# Antibody Fv design against an Aeromonas hydrophila RelE/ParE family toxin

Target, a type II toxin-antitoxin system RelE/ParE family toxin from Aeromonas hydrophila: MFNVSITQTAIECALDIEAFNTPKLGQDKAQALAESLLDDAEEHLSENPMRFRVCPSLASFGVVIRERIDDRRYRTLFSVDEVKGSVEVLLILHERQDIQGALTRHLLSYKLE

Starting Fv, numbered sequentially along each chain: VH: EVQLQESGAELMKPGASVKISCKATGYTFTKHFMEWIKQRPGHSLEWIGEIDPDDGNAYYNEKVKGKVTFTADASSNTAYMQLSSLTSEDSAVYYCARGRSRGGYWGQGTTLTVSS VL: DIELTQSPATLSVTPGDSVSLSCRASQSVEANLHWYQQKSHESPRLLIKYAAIRVSGIPSRFSGSGSGTDFTLSINSVETEDFGVYFCQQDYDLPITFGGGTKLDIK

The predicted pose of the binder on its target:
Amino acid sequence: MFNVSITQTAIECALDIEAFNTPKLGQDKAQALAESLLDDAEEHLSENPMRFRVCPSLASFGVVIRERIDDRRYRTLFSVDEVKGSVEVLLILHERQDIQGALTRHLLSYKLE
Amino acid sequence: EVQLQESGAELMKPGASVKISCKATGYTFTKHFMEWIKQRPGHSLEWIGEIDPDDGNAYYNEKVKGKVTFTADASSNTAYMQLSSLTSEDSAVYYCARGRSRGGYWGQGTTLTVSS
Amino acid sequence: DIELTQSPATLSVTPGDSVSLSCRASQSVEANLHWYQQKSHESPRLLIKYAAIRVSGIPSRFSGSGSGTDFTLSINSVETEDFGVYFCQQDYDLPITFGGGTKLDIK
């Protein structure tokens, strides 16, 4: 079983999803959505995370980041360290969000910190 | 519904060994680490270690090296913690809890009293 | 080991007051910090995970903030059922560690 950890950037993504959905769903349901995205990532990525494909748009830039898309159309971007047996969740985005833009904003900000 | 049921309170003498159980229901036992936590009266919580019930690999706090052994039985959905060479410092409540950030599910605690 | 320092050790308030509890980590844990409530003779109850994600069923008067080394649990308009001890916990690195706790008492 792989150890799944959630990065600060991925938590920021979950909070953005909560905030975006609060006007439509109300505070309690939007919060439950954010929590479920994190719980689902931990559950589904702890076993055989290599079964999920490398994100095609990032592969063209030589970046090996894998993706899982759930039934609610949320995309979870993660890296796998097979030697350590660990998974790091990097981003959680709705399917229609711009992946390259999100990575540029979050990864550049993360690295400069 | 996720539930963790621990074995009952134990009264032990110094030098003995004890085995505390934690039976899990309401989820797939082998998909989550099981944590063990100690709480002495008037003290904070202390992580003892964790076990992966899928492969039986255990990870221990260095402070308990040689004192504690974890096992798990997937056929009964039960995790075990054995404490050896008991001293009064081992008197505490012992909790099992389901995996790290998912550790919102805790057993009821097992009170261990070691008295001479 | 990552040390978590909670302050204050005890906080006495009247129901209806709003409070903030502090947890400081000896090194960055990113957002891998979680808050628990423990009442007398009960198991700890998870309130906030990942610094800011409220667990389903936890009242909205509880909120968390912070990242890196400095974290805050806020309780808006404390109710009588909120009295007890609050712990922070990190799982960024092993060993998993807990803060010393903040006791929230009735004034």

All structures and binding effects described here were predicted by computation, and none was measured.

## The CDR3 loops and the target's acidic helix

When round 1 introduced heavy-chain Arg102His and light-chain Ala51Leu, we saw tighter predicted binding. Arg102 had formed a salt bridge with target Glu42, whereas histidine stayed against that residue through a hydrogen bond. Leu51 just reached target Gln8, where alanine had made no lasting contact. Among other shifts, heavy-chain Lys31 gained a salt bridge to target Glu47, so the benefit may have been indirect. This design became the parent.

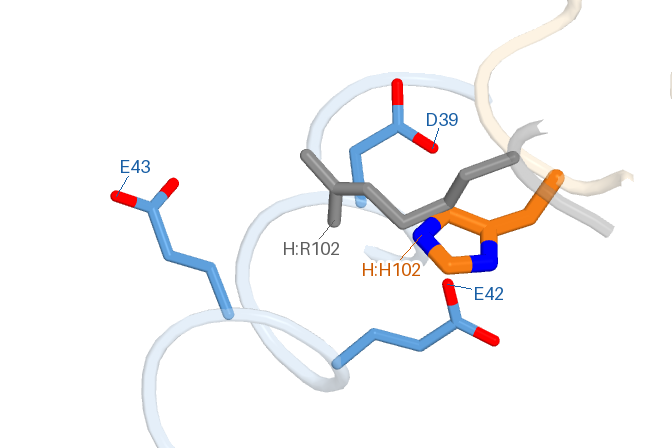
Heavy-chain Arg102His beside target Asp39, Glu42 and Glu43, with the old side chain gray, the new one orange and the target residues blue. In every panel, a dashed line is a polar contact in that particular model; only those that persist from model to model count as bonds in the text.

Tested in round 2, heavy-chain Gly99Met with light-chain Asp91Lys and Asp93Asn came out ahead of the parent in the predictions. Positions 99 and 93 had no stable target contact before or after. Asp91 had grazed target Asn3, and lysine also brushed Glu42. Heavy-chain Ser101 settled against target Glu42 and Glu43, its backbone hydrogen-bonding to Glu42, while the new heavy-chain Lys31 salt bridge disappeared. Removing two negative charges and adding a positive one plausibly suited this acidic surface. All three changes were carried forward.

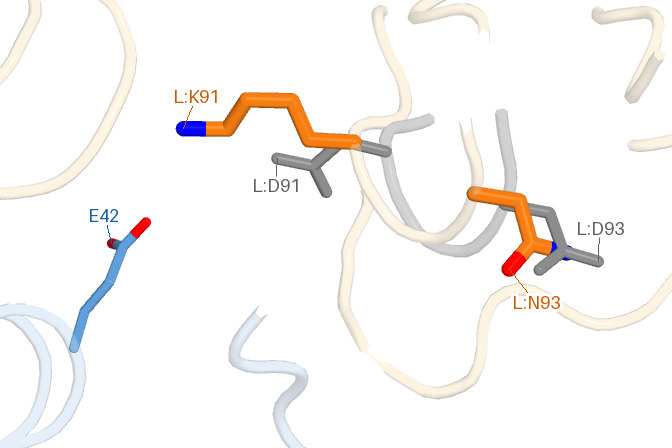
Light-chain Asp91Lys and Asp93Asn, shown with target Glu42.

Once heavy-chain Asp54Gly and His102Arg and light-chain Tyr92Arg were introduced in round 3, the modelled binder was neither tighter nor weaker. His102 by now lay against target Asp39 and Glu43, hydrogen-bonding to the latter, and arginine formed salt bridges with both and with Asp40. Arg92 exchanged packing against target Ser5 for a salt bridge to Glu88, while position 54 stayed out of contact. Exposed charge pairs may barely repay the cost of shedding water, which could explain the tie. The parent was kept.

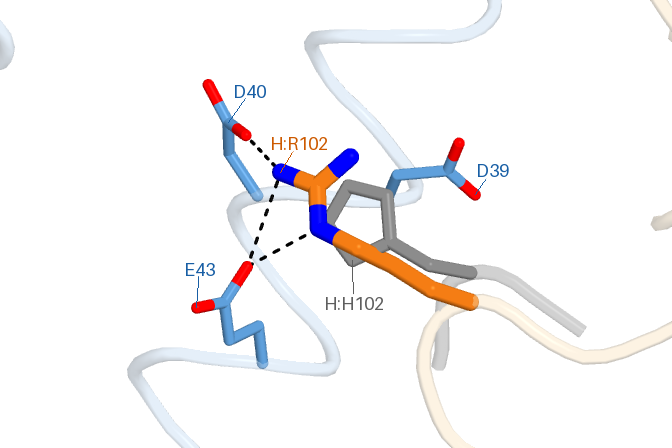
Heavy-chain His102Arg near target Asp39, Asp40 and Glu43.

## CDR-H3 and the light-chain contacts around target Ile6

Introducing heavy-chain Ser101Tyr with light-chain Glu30His and Arg54Gln in round 4 lowered predicted affinity. Tyr101 still rested against target Glu42 and Glu43 but lacked serine's backbone hydrogen bond. Glu30 had contacted target Thr7 and bonded to the Gln8 backbone, whereas histidine only skimmed Ile6. Gln54 stayed on target Gln31 but lost the backbone bond to it. Light-chain Asn32 also let go of target Ser5 and Ile6, so several losses could have contributed. Nothing was retained.

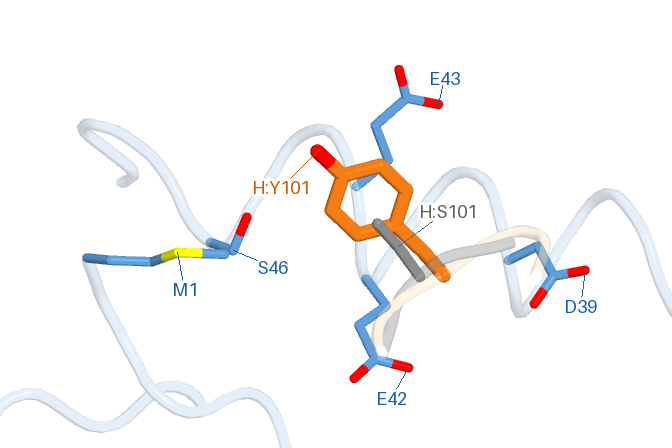
Heavy-chain Ser101Tyr among target Met1, Asp39, Glu42, Glu43 and Ser46.

With heavy-chain Arg100His and light-chain Asn32Ser in round 5, the prediction was looser binding. His100 gave up arginine's hydrogen bond to target Asn3 for faint contacts with Asp39 and Glu42. Ser32 preserved asparagine's bond to the target Ile6 backbone but not its packing against Ser5 and Ile6, probably because serine is shorter. Heavy-chain Ser101 lost its packing too, and the parent stood.

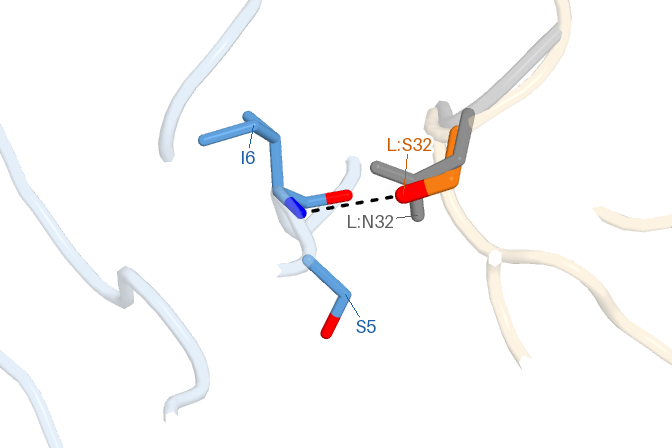
Light-chain Asn32Ser next to target Ser5 and Ile6.

Round 6 tested heavy-chain Ser101Val with light-chain Asn32Ser and Ser56Thr, and the design was predicted to fall far behind the parent. Like tyrosine before it, Val101 maintained packing against target Glu42 and Glu43 without the backbone hydrogen bond. Ser32 this time hardly reached target Ile6. Thr56 reproduced serine's hydrogen bonds to target Glu35, making the other two changes the likelier causes. All were discarded.

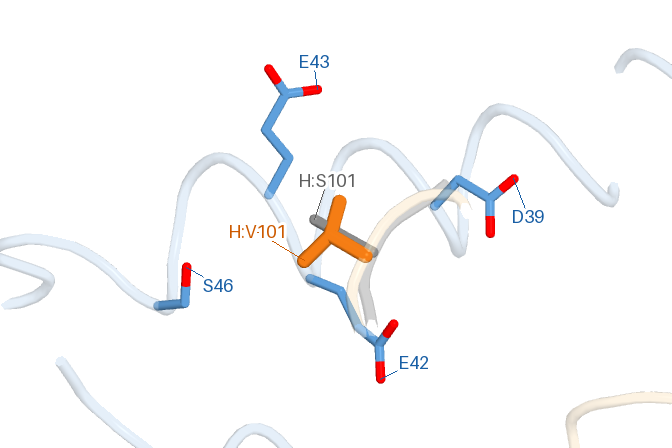
Heavy-chain Ser101Val with target Asp39, Glu42, Glu43 and Ser46.

## CDR-L1, CDR-L2 and the hydrophobic patch

Once light-chain Glu30Gly and Ile53Val went in for round 7, the Fv became a much weaker predicted binder. Gly30 lost glutamate's hold on target Thr7 and the Gln8 backbone. Val53, one carbon smaller than isoleucine, still met target Glu35 and Leu38 but no longer Leu15. Backbone hydrogen bonds from light-chain Ala31 to target Ile6 and from light-chain Tyr92 to target Asn3 also vanished. Glycine may have loosened the loop while valine buried less hydrophobic surface. Neither was kept.

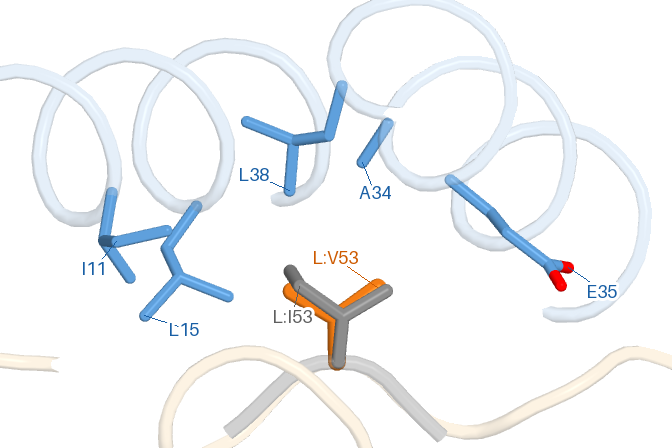
Light-chain Ile53Val facing target Ile11, Leu15, Ala34, Glu35 and Leu38.

Introducing light-chain Glu30Asn and Tyr50Leu in round 8 sharply lowered computed affinity. Asn30 retained the contacts with target Thr7 and Gln8 and removed a negative charge near Glu88. Leu50 covered target Ile6, Ile11 and Leu38 as tyrosine had, but had no hydroxyl to bond with Glu42. Heavy-chain Ser101 also lost its bond to that glutamate, and light-chain Asn32 its packing against target Ile6. These losses may have added up, and the parent stayed.

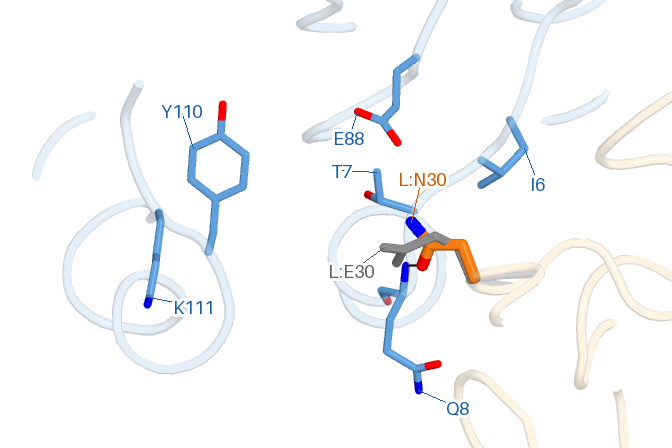
Light-chain Glu30Asn with target residues including Ile6, Thr7, Gln8 and Glu88.

When round 9 introduced light-chain Asn32Val and Tyr50Met, we saw far looser predicted binding. Neither new side chain could be expected to supply the original hydrogen bonds, to the target Ile6 backbone and Glu42 respectively. However, the complex could not be modelled reliably, so there were no new contacts to support that explanation. Both changes were dropped.

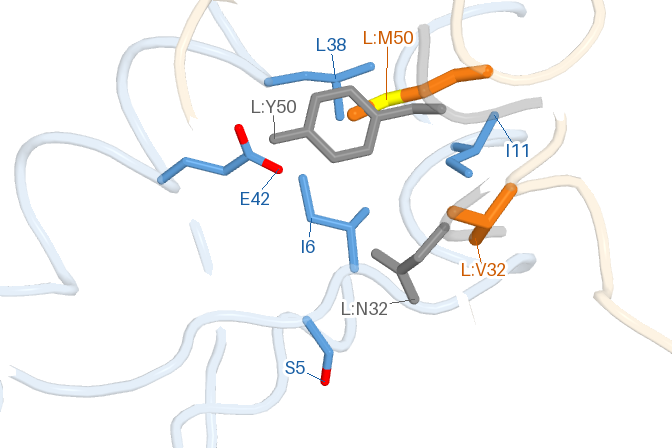
Light-chain Tyr50Met and Asn32Val with target Ser5, Ile6, Ile11, Leu38 and Glu42.

Tested in round 10, light-chain Asn32Ile and Val55Tyr came out far behind the parent in predicted binding. Ile32 merely grazed target Ile6, losing asparagine's packing and hydrogen bond, while position 55 remained marginal to target Gln31 and Glu35. Light-chain Glu30 came away from target Thr7 and Gln8, and heavy-chain Ser101 lost its bond to target Glu42. A branched, nonpolar side chain probably fitted poorly against the target's polar backbone. The parent was unchanged.

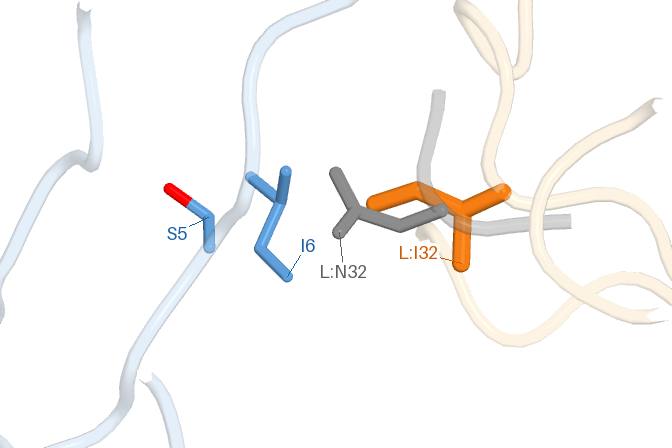
Light-chain Asn32Ile beside target Ser5 and Ile6.

With heavy-chain Phe33Tyr and light-chain Tyr50Ile in place for round 11, the Fv was predicted to be neither tighter nor weaker. Tyr33 lay against target Met1 as phenylalanine had. Ile50 kept the contacts with target Ile6, Ile11 and Leu38 but lost the Glu42 hydrogen bond, and light-chain Leu51 gained packing against target Ile11. Tyrosine's bond therefore looked dispensable in this combination, perhaps offset by the extra packing. The tie left the parent in place.

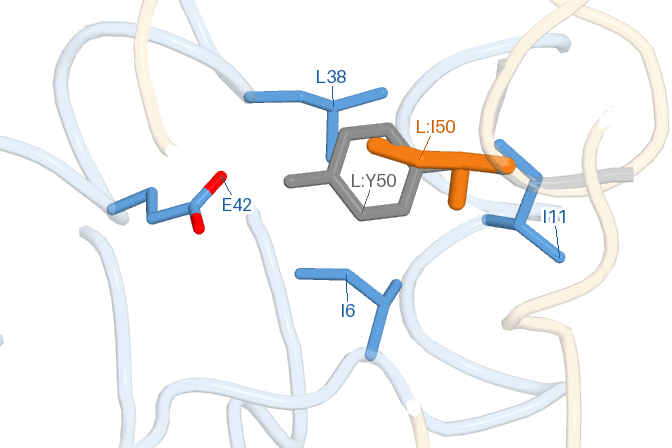
Light-chain Tyr50Ile among target Ile6, Ile11, Leu38 and Glu42.

## The target's N-terminal strand and the interface rim

Introducing heavy-chain Arg100Gly and light-chain Asn32Thr in round 12 reduced predicted affinity. Gly100 lost the hydrogen bond to target Asn3 and only brushed Glu42. Thr32 still met target Ser5 and bonded to the Ile6 backbone, but no longer packed against Ile6. New hydrogen bonds elsewhere, including one from the light-chain Lys91 backbone to target Asn3, apparently did not compensate. The pair was set aside.

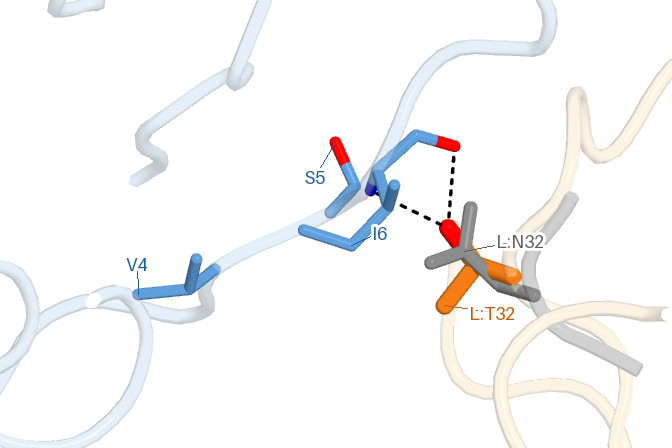
Light-chain Asn32Thr alongside target Val4, Ser5 and Ile6.

With heavy-chain Asp52Gln and light-chain Asn32Tyr in round 13, the prediction was much looser binding. Asp52 had only skimmed target Met1, whereas Asn32 had fitted closely against target Ser5 and Ile6. An aromatic ring may have been too large there, but no trustworthy binding arrangement emerged to check this. The parent was retained.

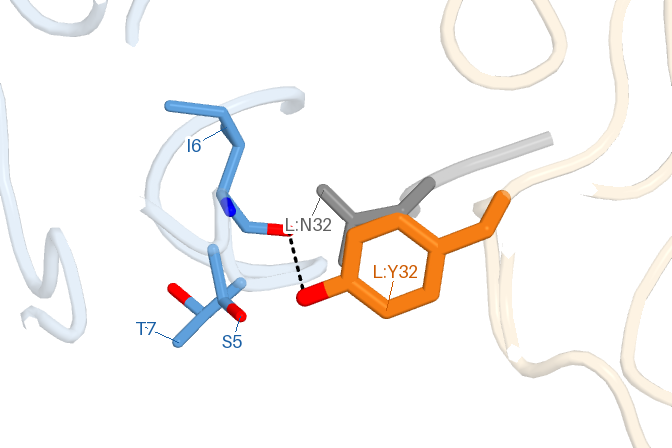
Light-chain Asn32Tyr with target Ser5, Ile6 and Thr7.

Round 14 tested light-chain Arg54Tyr and Tyr92Phe, which came out behind the parent in the predictions. Tyr54 stayed against target Gln31 but made none of arginine's hydrogen bonds to it. Phe92 preserved both the backbone bond to target Asn3 and the packing against Ser5. The contacts pointed to position 54, although the paired changes could not establish that. Neither went forward.

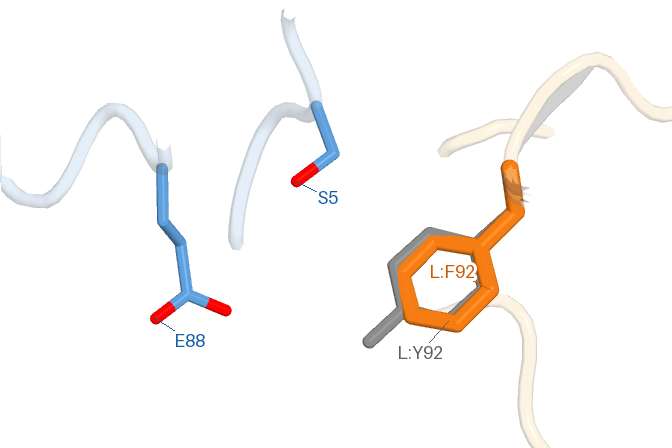
Light-chain Tyr92Phe near target Ser5 and Glu88.

Once heavy-chain Asp52Ile and light-chain Glu30Asp and Ser56Asp were introduced in round 15, predicted binding held about steady. Ile52 remained barely in reach of target Met1. Asp30 reproduced glutamate's contacts with target Thr7 and Gln8, along with its closeness to the like-charged Glu88. Asp56 kept only the backbone hydrogen bond to target Glu35. Light-chain Lys91 gained a salt bridge to target Glu42, possibly balancing the loss of the light-chain Ala31 bond to target Ile6. The parent stayed.

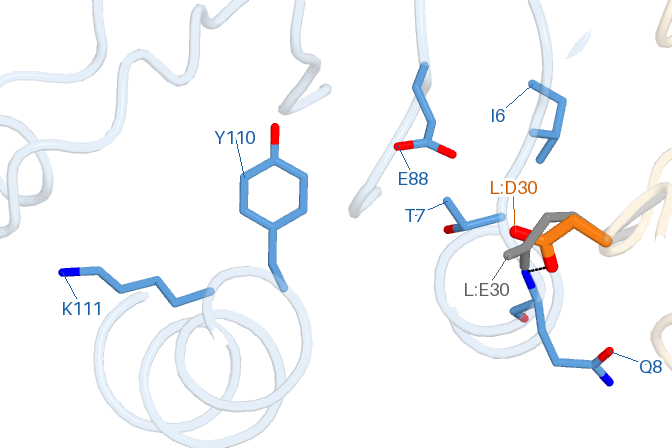
Light-chain Glu30Asp with target residues including Ile6, Thr7, Gln8 and Glu88.

Introducing heavy-chain Phe33Gln and Asp52Asn in round 16 raised predicted affinity. Gln33 rested against target Met1 as phenylalanine had, and Asn52 touched it as faintly as aspartate had, so the contacts did not explain the gain. Removing another negative charge may have helped, although round 15 had also neutralized position 52, in a different combination, without a net benefit. Both changes were kept.

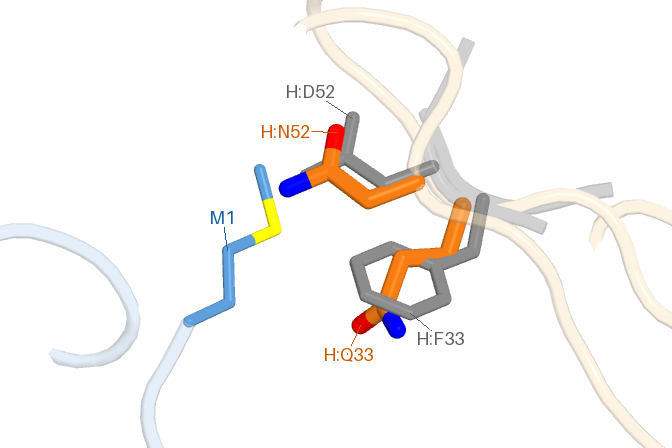
Heavy-chain Phe33Gln and Asp52Asn beside target Met1.

## The whole interface

The round 16 design was the best overall and was predicted to bind far better than the start. It carried heavy-chain Phe33Gln, Asp52Asn, Gly99Met and Arg102His, with light-chain Ala51Leu, Asp91Lys and Asp93Asn.

Final sequence: VH: EVQLQESGAELMKPGASVKISCKATGYTFTKHQMEWIKQRPGHSLEWIGEINPDDGNAYYNEKVKGKVTFTADASSNTAYMQLSSLTSEDSAVYYCARMRSHGGYWGQGTTLTVSS VL: DIELTQSPATLSVTPGDSVSLSCRASQSVEANLHWYQQKSHESPRLLIKYLAIRVSGIPSRFSGSGSGTDFTLSINSVETEDFGVYFCQQKYNLPITFGGGTKLDIK

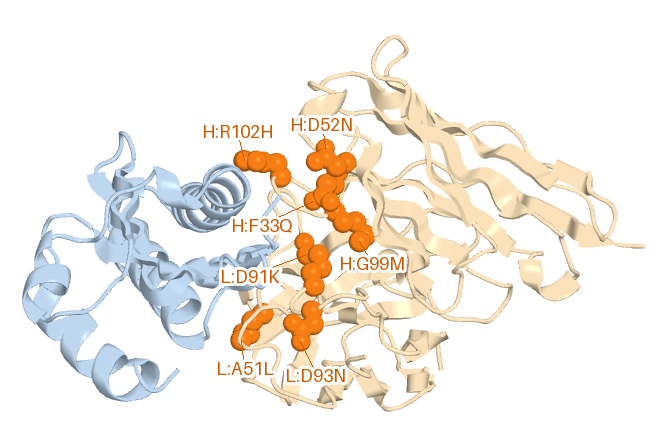
The whole final complex, with the target pale blue, the binder pale orange and side chains that differ from the start as orange spheres.

The predictions favored a light chain that held target residues 3 to 8 through close polar and backbone contacts. That meant Asn32, the backbones of Ala31 and Tyr92, and a side chain at position 30, such as glutamate or aspartate, able to bond to the target Gln8 backbone. Light-chain Tyr50, Ala52 and Ile53 supplied hydrophobic cover for target Ile6, Ile11, Leu15 and Leu38, with isoleucine tolerated at position 50 in one combination. Beside them, light-chain Lys49 paired with target Glu35 and Asp39, while light-chain Arg54 and Ser56 hydrogen-bonded to target Gln31 and Glu35.

On the heavy chain, the predictions favored Arg100 reaching target Asn3, a small serine at 101 with its backbone bonded to target Glu42, and His102 against the acidic helix. Neutral amides at heavy-chain positions 33 and 52 did well together near target Met1. Fewer aspartates around the binder's rim accompanied two gains, whereas extra arginine salt bridges brought no net improvement.

Because changes always came in groups, each single-position preference remained an inference. With that limit, the predictions argued most consistently against replacing light-chain Asn32. They also weighed against enlarging heavy-chain Ser101, removing heavy-chain Arg100 or light-chain Arg54, and combining glycine at light-chain position 30 with a shorter side chain at 53.